The target is a putative repressor of flagellae from Gammaproteobacteria.

Target sequence: MTIGENIKLKRKSLGMTRSELIDRSGVSTAQLSRMERGEQNNPNLETLVAISTALNTSIDEIVFGEQSTSSIYLSKTIDTLPIDKKTFIKEVIKMAVMISSSENLENGLKEKKKQG

Starting nanobody, numbered sequentially rather than by an antibody scheme: QVQLQESGGGLVQAGGSLRLSCAASGSNFGDSDLGWYRQAPGKQRELLASIFSSGTTYYADSVKDRFTISRDNAKNTVYLQINSLKPEDTAVYYCNSEYVDESYELYDYWGQGTQVTVSS

Predicted starting complex, target first:
Amino acid sequence: MTIGENIKLKRKSLGMTRSELIDRSGVSTAQLSRMERGEQNNPNLETLVAISTALNTSIDEIVFGEQSTSSIYLSKTIDTLPIDKKTFIKEVIKMAVMISSSENLENGLKEKKKQG
Amino acid sequence: QVQLQESGGGLVQAGGSLRLSCAASGSNFGDSDLGWYRQAPGKQRELLASIFSSGTTYYADSVKDRFTISRDNAKNTVYLQINSLKPEDTAVYYCNSEYVDESYELYDYWGQGTQVTVSS
């Protein structure tokens, strides 16, 4: 699922309207609309913090979704880490999302694979 | 402008099933996120299920094992199959549509509701 779909799922689980989310987060109507339409899949960290705070949830829930006991376990494990390691994990997540986006483009052009 | 009309409600015995339908007029159905809500007397309206334009579904915990949402974009219709009905499911059931246009303006549409009454 996209970040936009995760935002919609969490907003709806709280009974929160789109207007309420906009007011609470300070994110503009256009920004939220682009994310919910799947037109913005790489929001900056400031936007993610604003939205997760407004939804009373974590950045990992809106990036990865409300999935399983595994997600809860991972979050608890991360909570045991020093702040510098938590910051490192946030950057790793950002990189993984960017790499996944690049791999989708490369898979569309896969027929040009290198044969060593 | 979208208009929503619910149908399929009625009186049903506990343990029974109903299929609610919501027919939409307008050109934006395929791009809309659709939802079903209910409101019992003296209670707040609650979201039961939603189906996004992408096909992704959401279910409230209270109903996720018994209710199924689906959509037919060719008929501009969203459905809610409600199974294993209990007296506490008695409520007016509402259809909702959320849409955002190319100018990023937000639109929310509601139907007038259909009564579901579950007898013991």

All structures and binding outcomes here were computed, not measured.

Round 1 made F52->Y + Y58->L + L106->I, and predicted binding fell sharply. In the starting binder, F52 had rested on target K8, L9 and K12, Y58 on target L9 and S13, and L106 on target R18 and T29. The variant could not be placed reliably, so no contact explained the loss, and the starting design stayed.

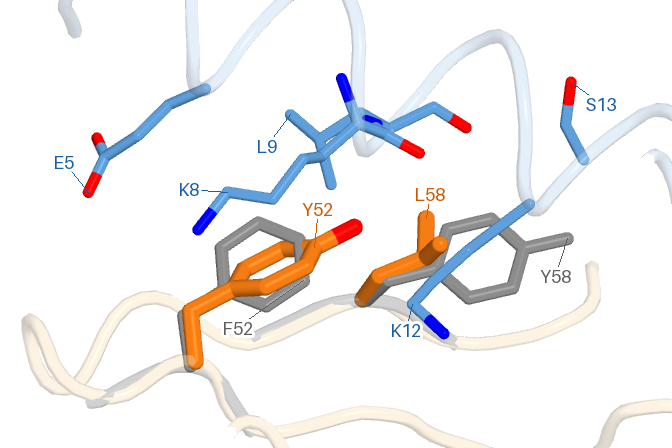
F52->Y + Y58->L overlaid on the earlier pose near target K8, L9 and K12, with old side chains gray, new ones orange and target residues blue. Throughout, dashed lines are the polar contacts of just the one model drawn; some don't hold up in repeat predictions, and the text doesn't count them.

Adding G30->S + T56->N in round 2 was predicted to tighten binding. Position 30 in CDR1 made no lasting contact either way, while N56 in CDR2 kept the hydrogen bond to target E5 and also reached M1. The binder shifted, its N96 gaining a hydrogen bond to target K12 and its E98 a salt bridge to target K8, although its L47 left K12. Both edits were carried forward.

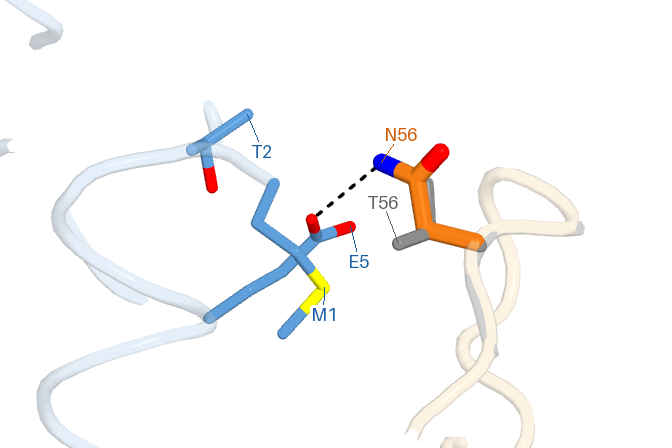
T56->N near target M1 and E5, with the old binder overlaid on the new pose.

Round 3's variant, F52->L + Y104->N + L106->N, showed a large loss in computed affinity and was dropped. In CDR3, Y104 had lain along target helix residues A30, S33, R34 and R37. Asparagine hydrogen-bonded to S33 and R37 but covered less of that helix, and the pose moved. Losing the aromatic rings was a plausible cause.

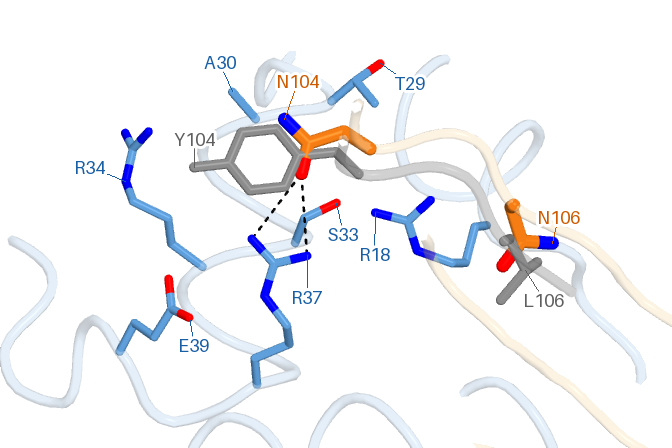
Y104->N + L106->N near target R18, S33 and R37.

After F52->L + Y104->W in round 4, the modelled binder held on far more loosely than the best design so far. Its L52 touched target E5 but not M1, and its W104 kept target S33 and R34 while losing A30, R37 and the backbone hydrogen bond to R18. The larger ring brought no wider coverage, though either edit could have been responsible.

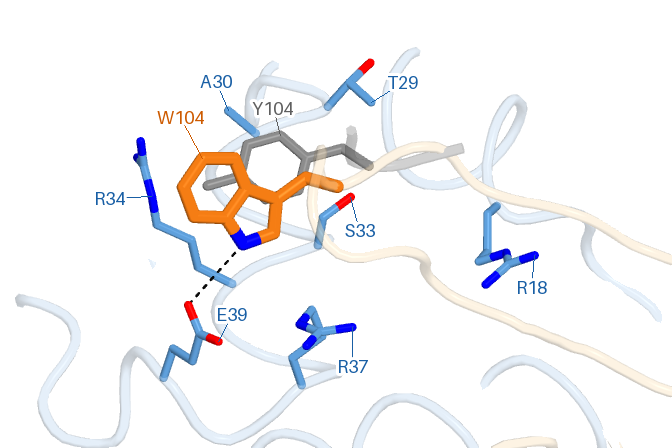
Y104->W near target A30, S33, R34 and R37.

The V100->W + E102->D + Y104->F variant of round 5 lost much of its predicted affinity. Within CDR3, W100 added a hydrogen bond to target E36 and D102 a salt bridge to target R37, but F104 retained only target A30 and S33. The new contacts may not have made up for a poorly seated ring at 104.

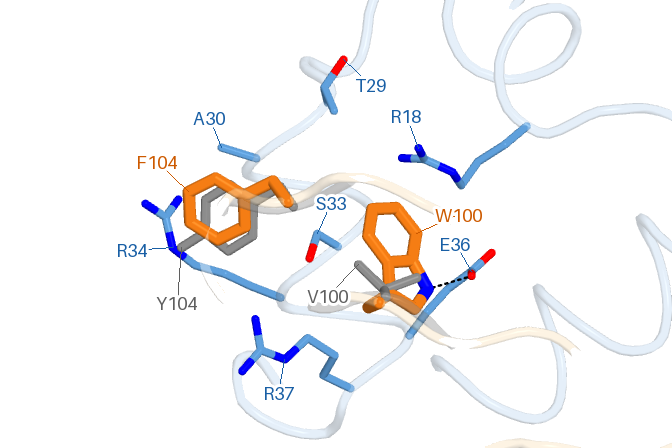
V100->W + Y104->F near target S33, E36 and R37.

With N56->D + Y104->K in round 6, predicted binding went down steeply. Binder D56 put a negative charge beside target E5, where asparagine had made a hydrogen bond. Binder K104 found a salt bridge to target E39 but sat close to R34 and R37. Repulsion at either site could have explained the result.

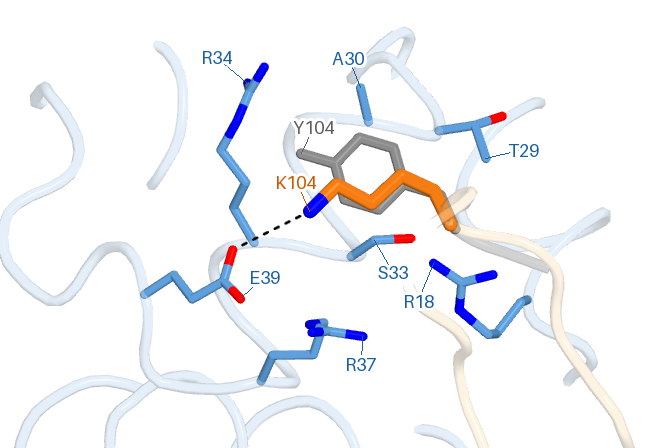
Y104->K near target R34, R37 and E39.

Introducing Y58->K + L106->N in round 7 made modelled binding tighter, and both edits were kept. Binder K58 still lay against target L9, presumably through its aliphatic stem, and N106 still lay against target R18. Framework L47 regained target K12, while binder E98 lost its bridge to target K8 and Y104 its backbone bond to R18. These contacts did not clearly explain the gain.

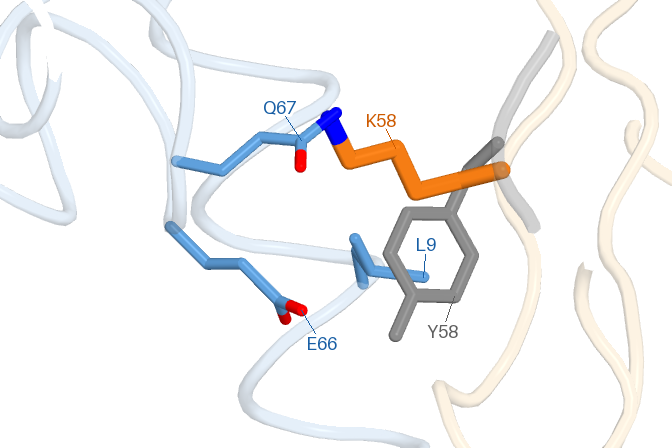
Y58->K near target L9 and E66.

Round 8's variant, F52->Y + S54->T + D108->R, suffered a large predicted loss in affinity and had no dependable pose. Binder F52 had covered target M1, E5 and K8, S54 had hydrogen-bonded to E5, and D108 had paired with target K12. Reversing that charge was one suspect, as was Y52, shared with round 1.

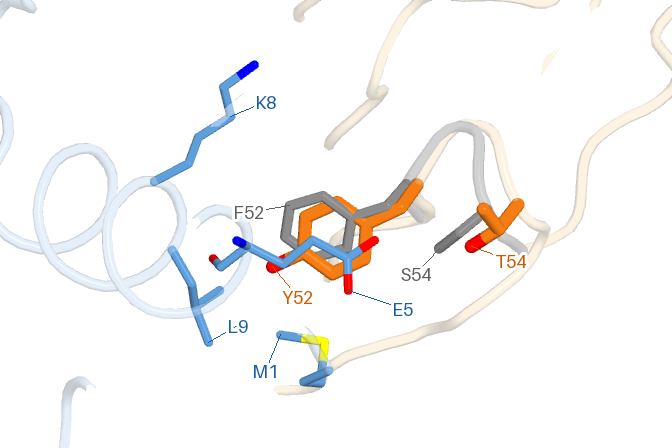
F52->Y + S54->T overlaid on the earlier pose near target M1, E5 and K8.

After S50->N + D108->K in round 9, the binder was expected to hold far more loosely than the best design so far. Its S50 had only grazed target L9, whereas N50 hydrogen-bonded to target K12. However, binder position 108 lost its salt bridge to K12 and brought a positive charge near target R11, which probably outweighed the new bond.

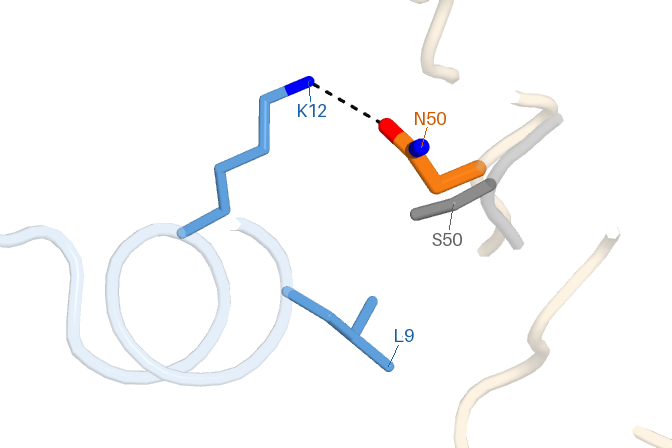
S50->N near target L9 and K12.

The Y99->R + V100->D + S103->N variant of round 10 gained predicted affinity and became the best design so far. Binder V100 had leaned on target R18, S33 and R37. Aspartate stayed against both arginines, forming a salt bridge to R18 and a hydrogen bond to S33, despite target E36 nearby. Binder R99 only brushed target K8, and N103 made no stable contact, so D100 seemed the likeliest contributor, though it was never tested alone.

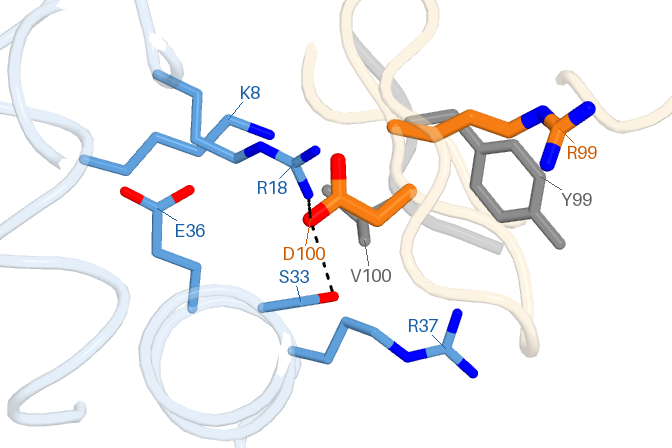
V100->D + Y99->R near target K8, R18, S33 and R37.

Round 11 brought E98->Y + N106->Y, and computed binding dropped heavily. Binder E98 had bridged target R11 and K12, which a neutral tyrosine cannot do, and N106 had sat against target R18. Lost charge pairing or added bulk might have been responsible, but there was no trustworthy pose to inspect.

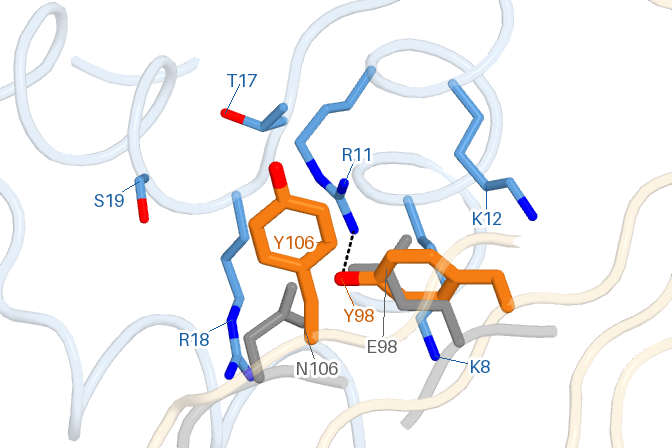
E98->Y + N106->Y near target R11, K12 and R18.

Adding D33->P + S54->G in round 12 was predicted to weaken binding greatly. Proline in CDR1 removed the salt bridge to target K8, and glycine in CDR2 removed the hydrogen bond to target E5. Binder N56 also let go of E5, and F52 of K8, suggesting that the grip on this helix had loosened more broadly.

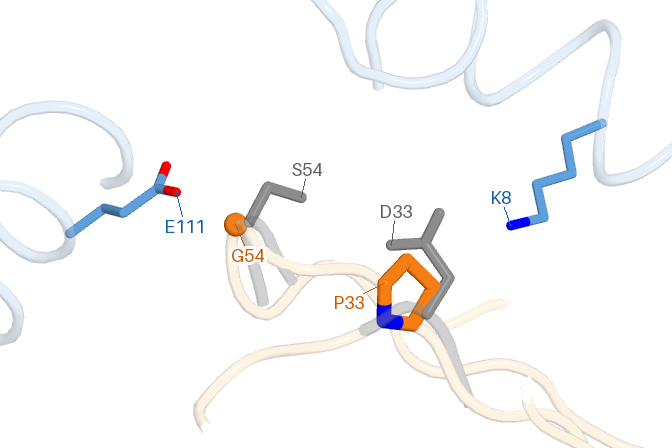
D33->P + S54->G with target K8 and E111, the old binder overlaid on the new pose.

Round 13's variant, S54->Y + N96->I + E98->R, came out far lower in predicted affinity. The original binder side chains had supplied hydrogen bonds to target E5 and K12 and salt bridges to R11 and K12. An arginine facing those basic residues was probably unfavorable, although no convincing pose emerged to show it.

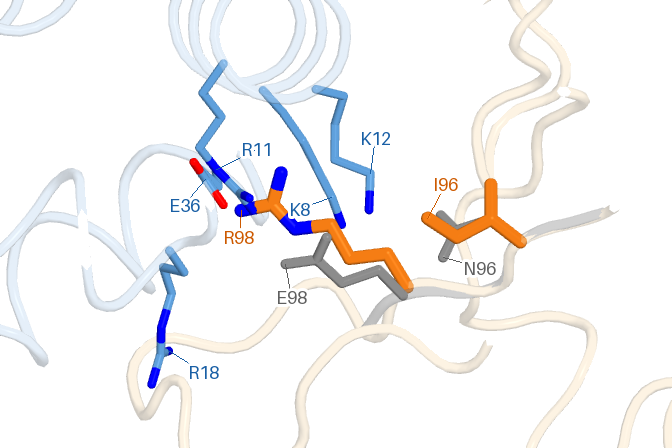
E98->R + N96->I overlaid on the earlier pose near target K8, R11 and K12.

After N96->S + E102->Y + D108->W in round 14, the modelled hold was much looser than that of the best design so far. Binder S96 and Y102 made no persistent contact, and W108 lay on target K12, G15 and T17. Target K12 thus lost a hydrogen bond and a salt bridge, and its new pairing with binder D33 apparently did not compensate.

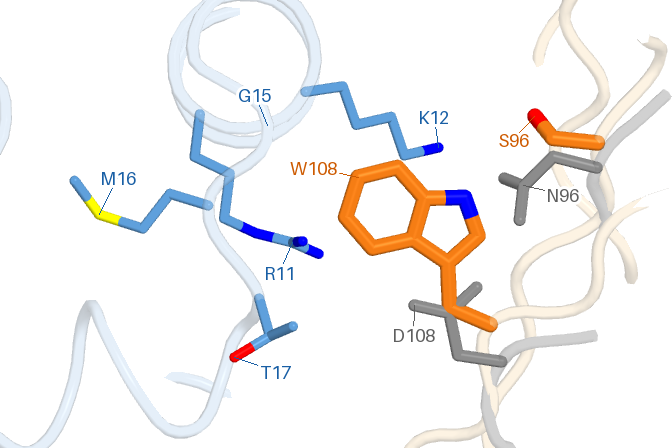
D108->W + N96->S near target K12, G15 and T17.

The F52->R + N56->Y variant of round 15 lost a great deal of computed affinity and could not be positioned with confidence. Binder F52 had spanned target M1, E5, K8 and L9, with N56 bonded to E5. A positive charge near K8, or extra bulk beside M1, may have disrupted that fit.

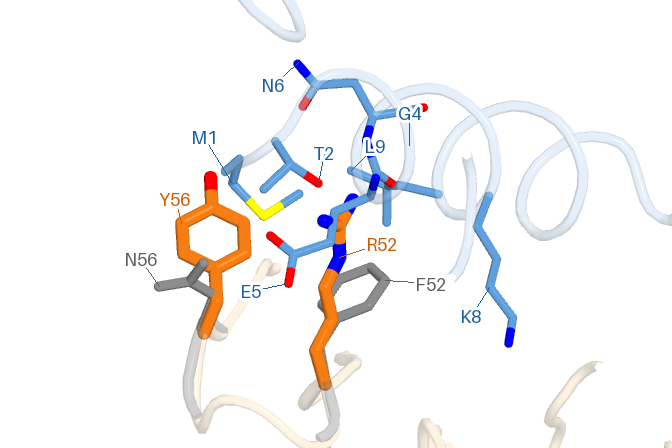
F52->R + N56->Y overlaid on the earlier pose near target M1, E5, K8 and L9.

With Y104->F + D108->G in round 16, predicted binding fell a long way. Binder Y104 had covered target A30, S33 and R34 and hydrogen-bonded to R34, but in the shifted pose phenylalanine touched only target T29. Glycine gave up the bridge to target K12, and binder N96 lost its bond there too. Either edit could have driven the loss.

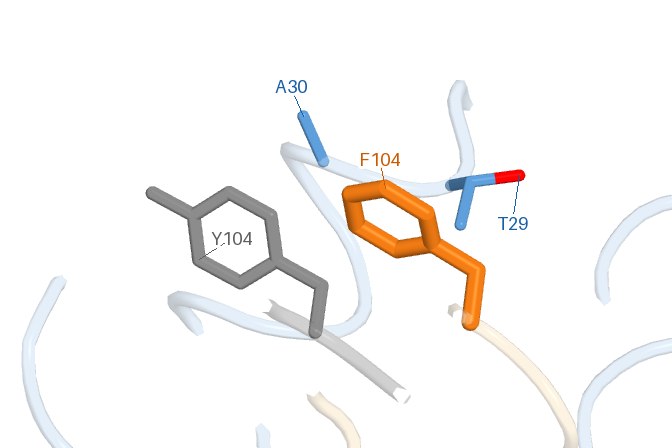
Y104->F near target T29 and A30, with the old binder overlaid on the new pose.

The best design overall came from round 10 and carried G30->S + T56->N + Y58->K + Y99->R + V100->D + S103->N + L106->N. It was predicted to bind far better than the starting nanobody, with a confidently modelled interface.

Final sequence: QVQLQESGGGLVQAGGSLRLSCAASGSNFSDSDLGWYRQAPGKQRELLASIFSSGNTKYADSVKDRFTISRDNAKNTVYLQINSLKPEDTAVYYCNSERDDENYENYDYWGQGTQVTVSS

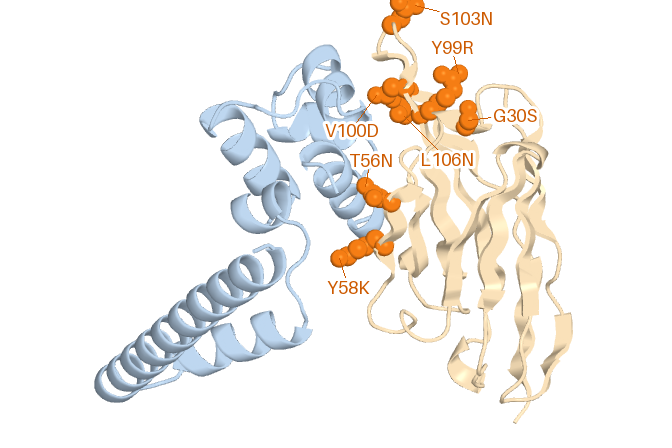
The final complex, with the target pale blue, the binder pale orange and side chains that differ from the start as orange spheres.

The predictions favored a binder that met this target's basic residues with acidic ones: binder D33 against target K8, E98 against R11 and K12, D100 against R18, and D108 against K12, supported by a hydrogen bond from binder N96. Beside the acidic target E5, they favored small, neutral hydrogen-bonding side chains, binder S54 and N56. Two aromatic residues supplied broad packing, binder F52 over target M1, E5, K8 and L9, and binder Y104 along target A30, S33 and R34. Binder positions 58 and 106 accepted lysine and asparagine while keeping their contacts.

The predictions disfavored positive charge at binder 98, 104 or 108, an acid at 56, and removal of the acids at 33, 98 or 108. Every variant that replaced F52 or Y104 also fared far worse, even with another aromatic residue. Because edits always came in groups, these preferences at single positions remain inferences.